The target is a YdhG-like domain-containing protein from Bacteroidota, or possibly one domain of it: MNYNKKITDYISKATDEQVALLEELRKLVHTSVENVKEELKWKMPVFNNGKDFAYLRFAKKHVTLGFYNIDRLSDPNNLLEGEGNTLRHVKINSLGENLKKQISQWLKEIT

The starting nanobody, numbered sequentially along its chain: DVQLQASGGGSVQAGGSLRLSCVASQNTSLFTLSGWYRQVPGSQRERVALIFDTVIILAGSVEGRFTISRDNAKNSIYLQMNNLKPEDSAVYYCRALSSGGYWGQGTQVTVSS

All structures and binding effects described here are computational predictions, not experimental measurements.

## Candidate 1: Ile57 in CDR2

Mutating the binder's isoleucine 57 to phenylalanine is predicted to be deleterious. Ile57 packs against Ser12 on a target helix, but with phenylalanine the complex cannot be modelled with confidence. A broad, rigid ring may fit this patch less well than an aliphatic side chain.

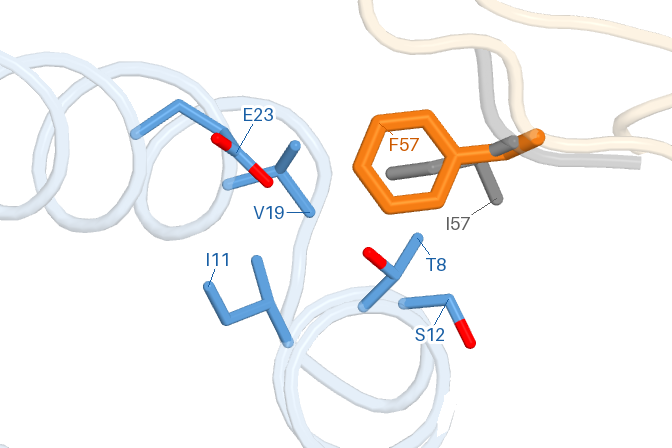
Isoleucine 57 to phenylalanine near target Thr8, Ile11, Ser12, Val19 and Glu23, with the old side chain gray, the new one orange and target residues blue. In every panel, a dashed line is a polar contact in that particular model; a bond that most other predictions lack is treated as absent in the text.

## Candidate 2: Leu50 in CDR2

Changing leucine 50 to asparagine is predicted to impair binding. The binder's leucine only grazes target Asp16 and Val19, yet the mutant has no reliable binding mode. Perhaps a polar amide is a poor neighbour for the valine, or the leucine helps support the binder's own surface.

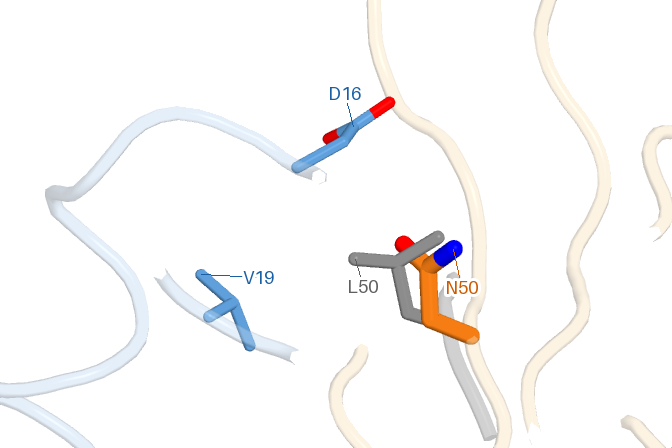
Leucine 50 to asparagine, with target Asp16 and Val19.

## Candidate 3: Asp53 and Ile57

Aspartate 53 to serine, combined with isoleucine 57 to leucine, ranks worse. In the starting design, the binder's Asp53 forms a salt bridge with target Lys27 and its Ile57 rests on target Ser12. The new complex is too uncertain to interpret. Losing the charge pair is a plausible cost, though the two mutations cannot be separated.

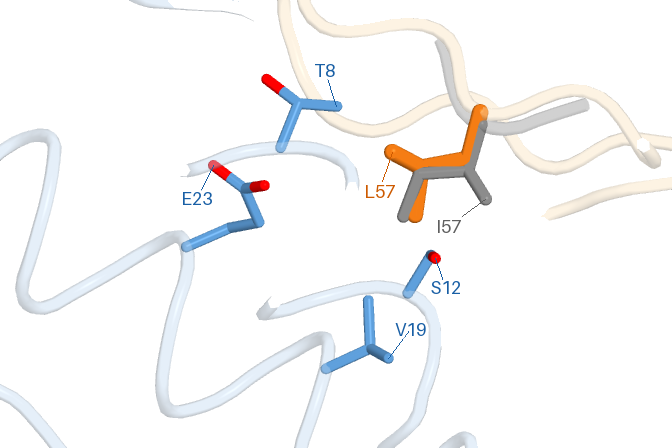
Isoleucine 57 to leucine, with target Thr8, Ser12, Val19 and Glu23.

## Candidate 4: Leu33 in CDR1

Leucine 33 to serine is predicted to be neutral. The leucine covers target Ala20, whereas the small serine makes no lasting contact. The binder's Phe52 picks up target Val19 and Ala20 while letting go of Glu24, and binder Leu97 loses target Asp16. These shifts may roughly cancel, and the starting design is kept.

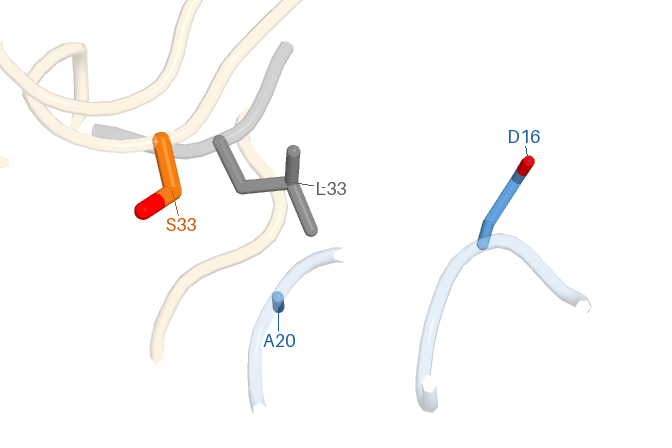
Leucine 33 to serine, with target Asp16 and Ala20.

## Candidate 5: Leu97 in CDR3

Replacing leucine 97 with lysine is predicted to destabilize the complex. The binder's Leu97 packs against target Asp16, so a positive charge might seem a natural partner, but no convincing docked arrangement emerges. The leucine may be more useful as nonpolar cover beside the salt bridges that Asp16 already makes.

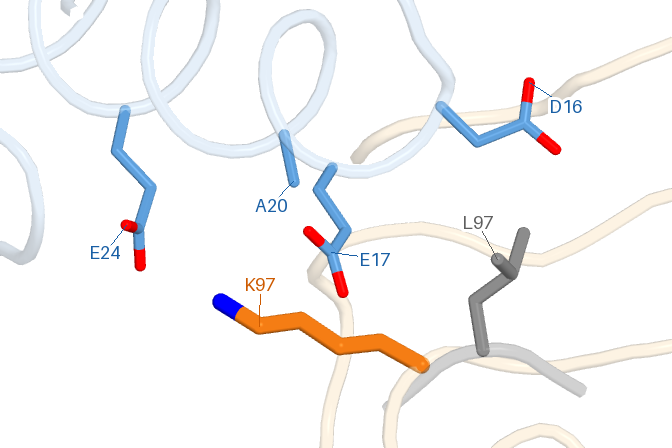
Leucine 97 to lysine, with target Asp16, Glu17, Ala20 and Glu24.

## Candidate 6: Leu97 in CDR3

With leucine 97 changed to arginine, the candidate ranks worse. The leucine's packing on target Asp16 again gives way to an uncertain model. Since the binder's Arg47 and Arg95 already pair with that aspartate, either basic replacement may crowd too much positive charge into one place.

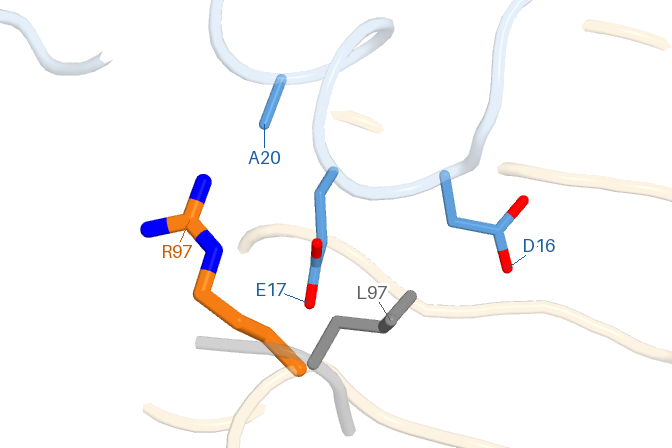
Leucine 97 to arginine, with target Asp16, Glu17 and Ala20.

## Candidate 7: Arg95 in CDR3

Arginine 95 to histidine is predicted to impair binding. The binder's arginine makes a salt bridge with target Asp16, and the mutant cannot be placed reliably on the target. Histidine is shorter and mostly uncharged at neutral pH, so it probably cannot sustain that pairing.

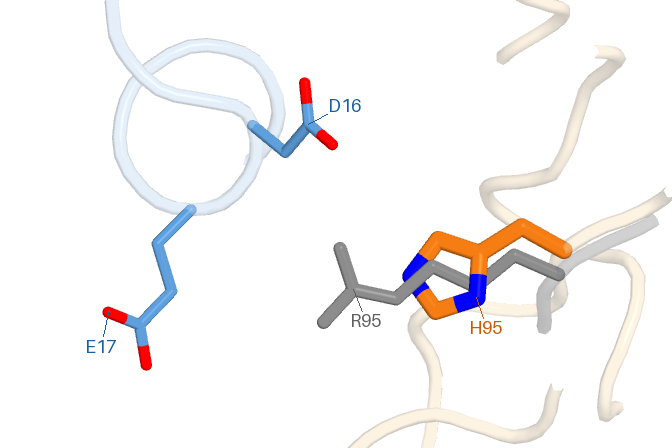
Arginine 95 to histidine, with target Asp16 and Glu17.

## Candidate 8: Ile57 in CDR2

A mutation of isoleucine 57 to glutamate is predicted to be deleterious. The isoleucine's contact with target Ser12 is replaced by no dependable interface. A carboxylate is costly to bury, and here it would probably lie near the target's nonpolar Val19 and acidic Glu23.

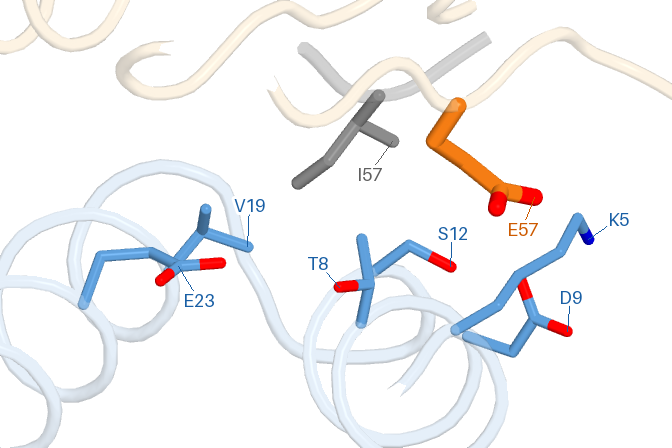
Isoleucine 57 to glutamate, with target Lys5, Thr8, Asp9, Ser12, Val19 and Glu23.

## Candidate 9: Thr32 in CDR1

Threonine 32 to proline ranks far better and gives the best design so far. The binder's threonine has no persistent target contact, and the proline merely brushes target Glu24, too little to explain so large a gain. Proline restricts the backbone, so it may hold CDR1 in a shape that suits the target helix. Pro32 is carried forward.

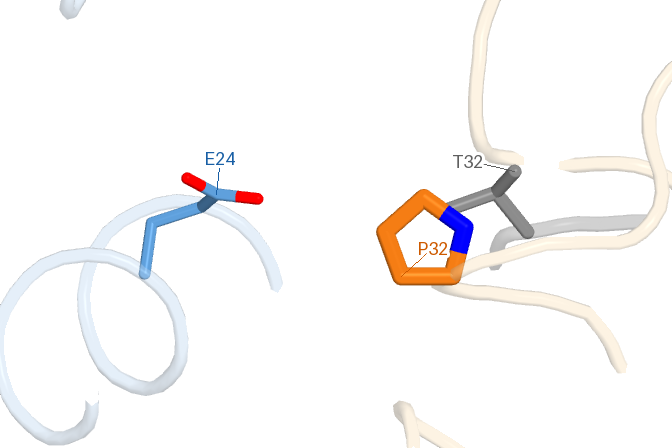
Threonine 32 to proline, with target Glu24.

## Candidate 10: Ile57 and Arg95

Together, isoleucine 57 to leucine and arginine 95 to asparagine are predicted to destabilize the complex relative to the Pro32 design. The binder's Leu57 extends the contact from target Ser12 to Thr8, Ile11 and Val19. Binder Leu33, Phe52 and Leu97 also gain packing on target Asp16, Ala20 and Glu17, respectively.

However, Asn95 gives up the salt bridge to target Asp16 and finds no steady partner. That loss may outweigh the extra packing, consistent with the histidine result, although neither mutation is tested alone.

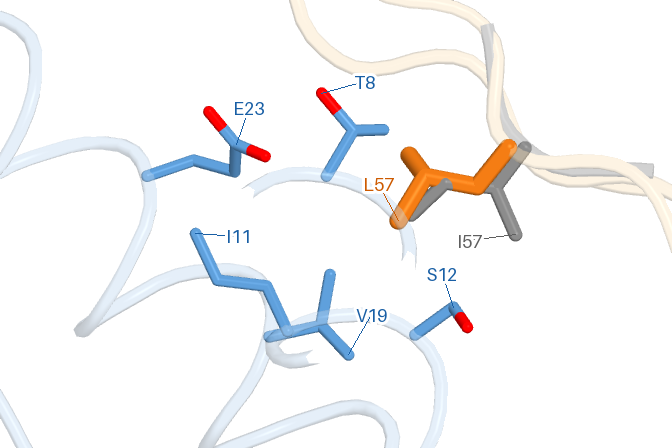
Isoleucine 57 to leucine, with target Thr8, Ile11, Ser12, Val19 and Glu23.

## Candidate 11: Leu58 in CDR2

Leucine 58 to tyrosine leaves the ranking essentially unchanged. Neither side chain engages the target consistently, which probably explains the tolerance. The binder's Phe52 gains a contact with target Ala20, and its Leu97 one with target Glu17, without a clear predicted benefit. The tyrosine is not retained.

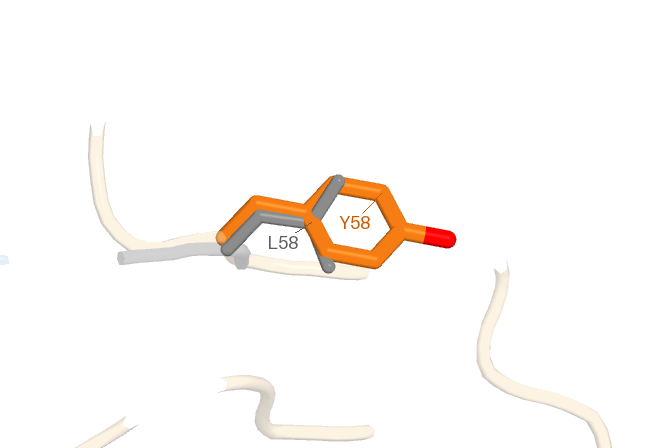
Leucine 58 to tyrosine, with no target residue near enough to draw.

## Candidate 12: Ile57 and Ser99

Isoleucine 57 to methionine, paired with serine 99 to arginine, is predicted to improve binding. Where the isoleucine packs on target Ser12 alone, Met57 reaches Thr8, Ile11, Ser12, Val19 and Glu23, and binder Phe52 adds target Ala20. A flexible, unbranched side chain seems well suited to this surface spanning two helical segments.

Position 99 in CDR3 has no steady target contact before or after. Methionine offers the more visible explanation, but the predicted gain belongs to the pair, and both enter the best design so far.

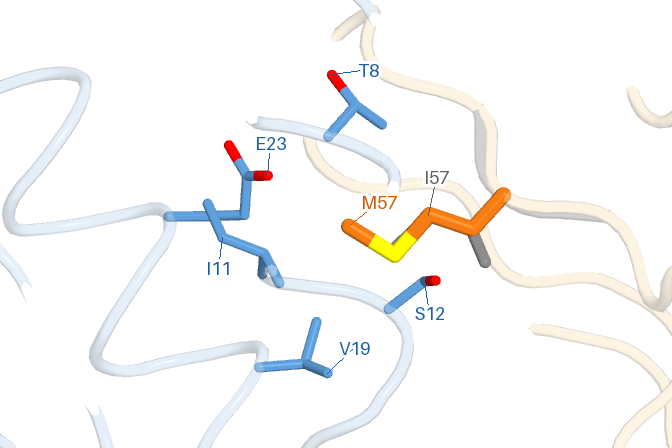
Isoleucine 57 to methionine, with target Thr8, Ile11, Ser12, Val19 and Glu23.

## Candidate 13: Leu33 and Asp53

The combination of leucine 33 to asparagine and aspartate 53 to threonine ranks far worse. In the best design so far, Leu33 covers target Val19 and Ala20, while Asp53 pairs with target Lys27. With both replaced, the binding mode is unresolved. The earlier tolerance of serine at 33 casts suspicion on the lost salt bridge, but that was a different substitution in a different background.

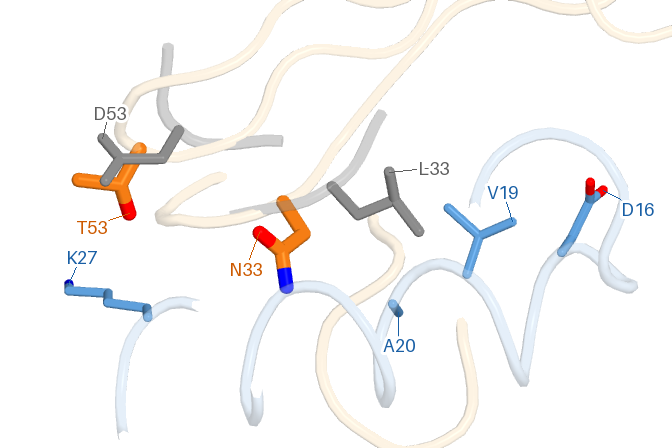
Leucine 33 to asparagine and aspartate 53 to threonine, with target Asp16, Val19, Ala20 and Lys27.

## Candidate 14: Val55 in CDR2

Valine 55 to lysine is predicted to be strongly deleterious. The lysine keeps the valine's packing on target Tyr3 and Glu23, adds Arg26, and even forms a salt bridge with Glu23. Meanwhile, binder Met57 loses target Ile11. Repulsion from Arg26 and the cost of desolvating the lysine may exceed whatever the new salt bridge contributes.

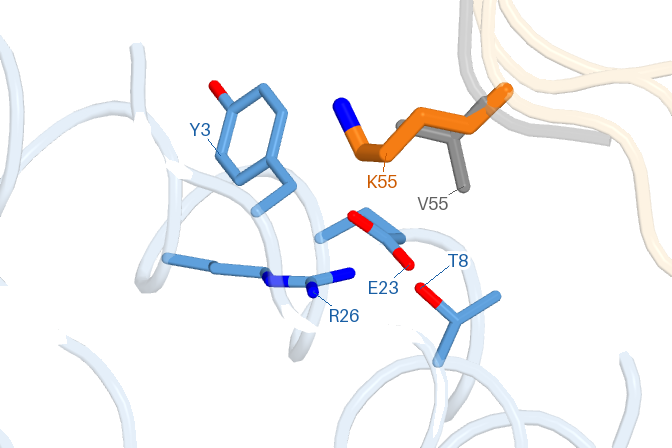
Valine 55 to lysine, with target Tyr3, Thr8, Glu23 and Arg26.

## Candidate 15: Val55 and Arg95

Changing valine 55 to tyrosine along with arginine 95 to lysine is predicted to destabilize the complex severely. The binder's Val55 sits against target Tyr3 and Glu23, and its Arg95 now bridges both Asp16 and Glu17 of the target. The mutant yields no trustworthy arrangement. Tyrosine may be too bulky, and lysine keeps the charge but lacks arginine's broad hydrogen-bonding group; either or both could be responsible.

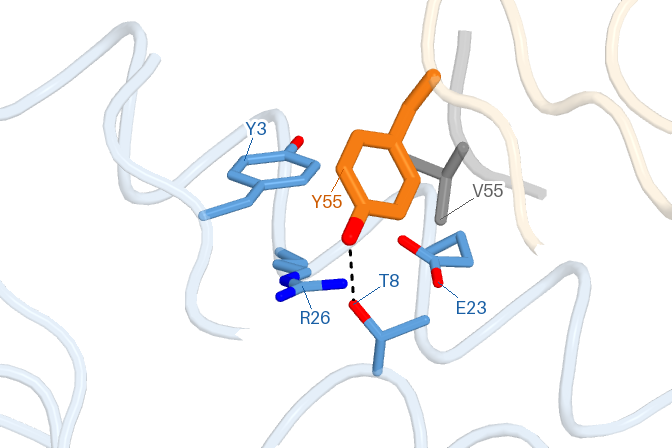
Valine 55 to tyrosine, with target Tyr3, Thr8, Glu23 and Arg26.

## Candidate 16: Leu33 and Met57

Leucine 33 to lysine with methionine 57 to asparagine is predicted to impair binding greatly. The binder's Leu33 packs on target Val19 and Ala20, and its Met57 spreads from target Thr8 to Glu23. Once both become polar, the model no longer settles on an interface. Stripping nonpolar cover from around target Val19 is a likely cause, though each mutation's share is unknown.

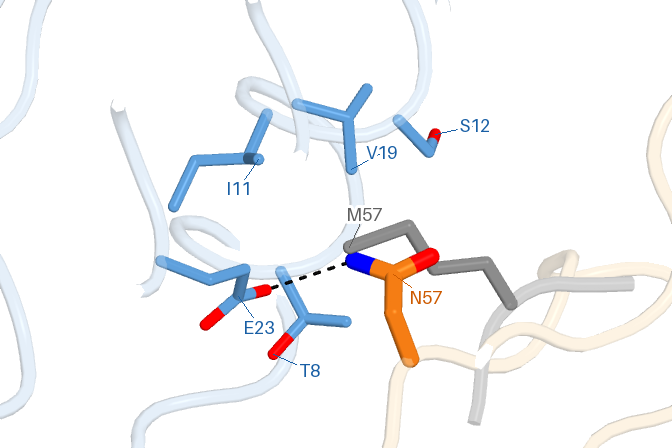
Methionine 57 to asparagine, with target Thr8, Ile11, Ser12, Val19 and Glu23.

## Candidate 17: Gly100 in CDR3

Mutating glycine 100 to arginine is predicted to be beneficial. Neither residue holds a contact with the target, but binder Leu33 gains packing on target Asp16 and binder Leu97 on target Glu17. The effect is presumably indirect, perhaps through a less flexible CDR3 or longer-range attraction to this acidic patch. Arg100 joins the best design so far.

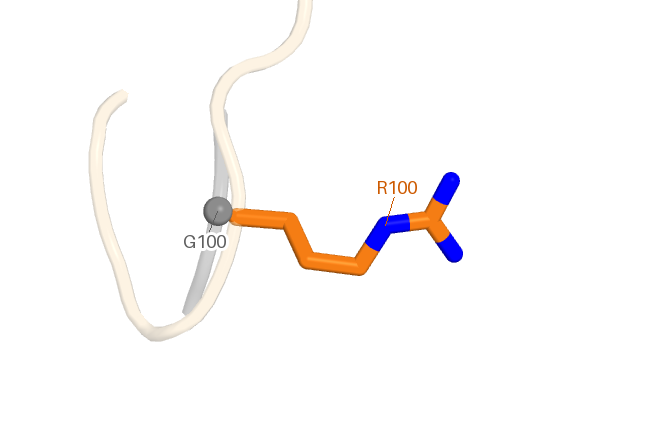
Glycine 100 to arginine, with no target residue within drawing range.

## Candidate 18: Met57 in CDR2

Methionine 57 to tyrosine ranks worse, so the methionine stays. Of its contacts with target Thr8, Ile11, Ser12, Val19 and Glu23, the tyrosine keeps only Ser12, and binder Leu50 also loses target Val19. As with phenylalanine, a rigid ring seems unable to follow this surface.

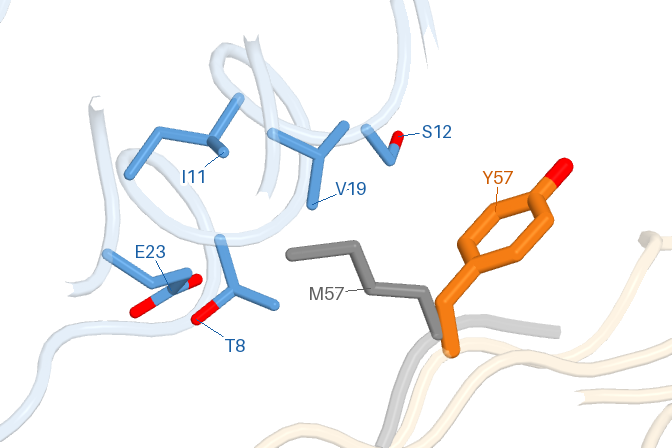
Methionine 57 to tyrosine, with target Thr8, Ile11, Ser12, Val19 and Glu23.

## The final design and the target's preferences

The overall best is candidate 17, which carries threonine 32 to proline, isoleucine 57 to methionine, serine 99 to arginine and glycine 100 to arginine. It ranks far better than the starting design, and its interface is predicted with confidence.

Its sequence: DVQLQASGGGSVQAGGSLRLSCVASQNTSLFPLSGWYRQVPGSQRERVALIFDTVIMLAGSVEGRFTISRDNAKNSIYLQMNNLKPEDSAVYYCRALSRRGYWGQGTQVTVSS

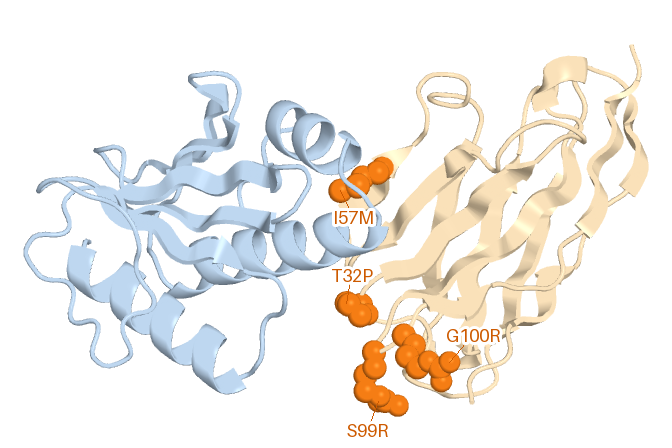
The final complex, with the target pale blue, the binder pale orange and side chains that differ from the start as orange spheres.

The predictions favor a binder that surrounds target Asp16. The binder's framework Tyr37 donates a hydrogen bond to it, while framework Arg47 forms a salt bridge and also binds the backbone of target Ser12 and Ala14. Binder Arg95 pairs with both Asp16 and Glu17, with Leu97 packed alongside. Toward the edges, binder Asp53 and Glu63 meet target Lys27 and Lys5. The roles of Tyr37, Arg47 and Glu63 rest on modelled contacts alone, since none is mutated.

Around target Val19 and Ala20, the predictions favor nonpolar cover from binder Leu33, Leu50, Phe52 and Met57, with flexible methionine preferred to an aromatic or polar residue at 57. Compact valine suits position 55, against target Tyr3 and Glu23. Proline at 32 and arginine at 100 are predicted to help with little or no direct contact, while Arg99 is supported only together with Met57.

The predictions argue against replacing binder Arg95 or Asp53, although the evidence for Asp53 comes only from paired mutations. They also disfavor lysine at 55 and lysine or arginine at 97: a nearby acid on the target is not reason enough to trade nonpolar packing for a positive charge.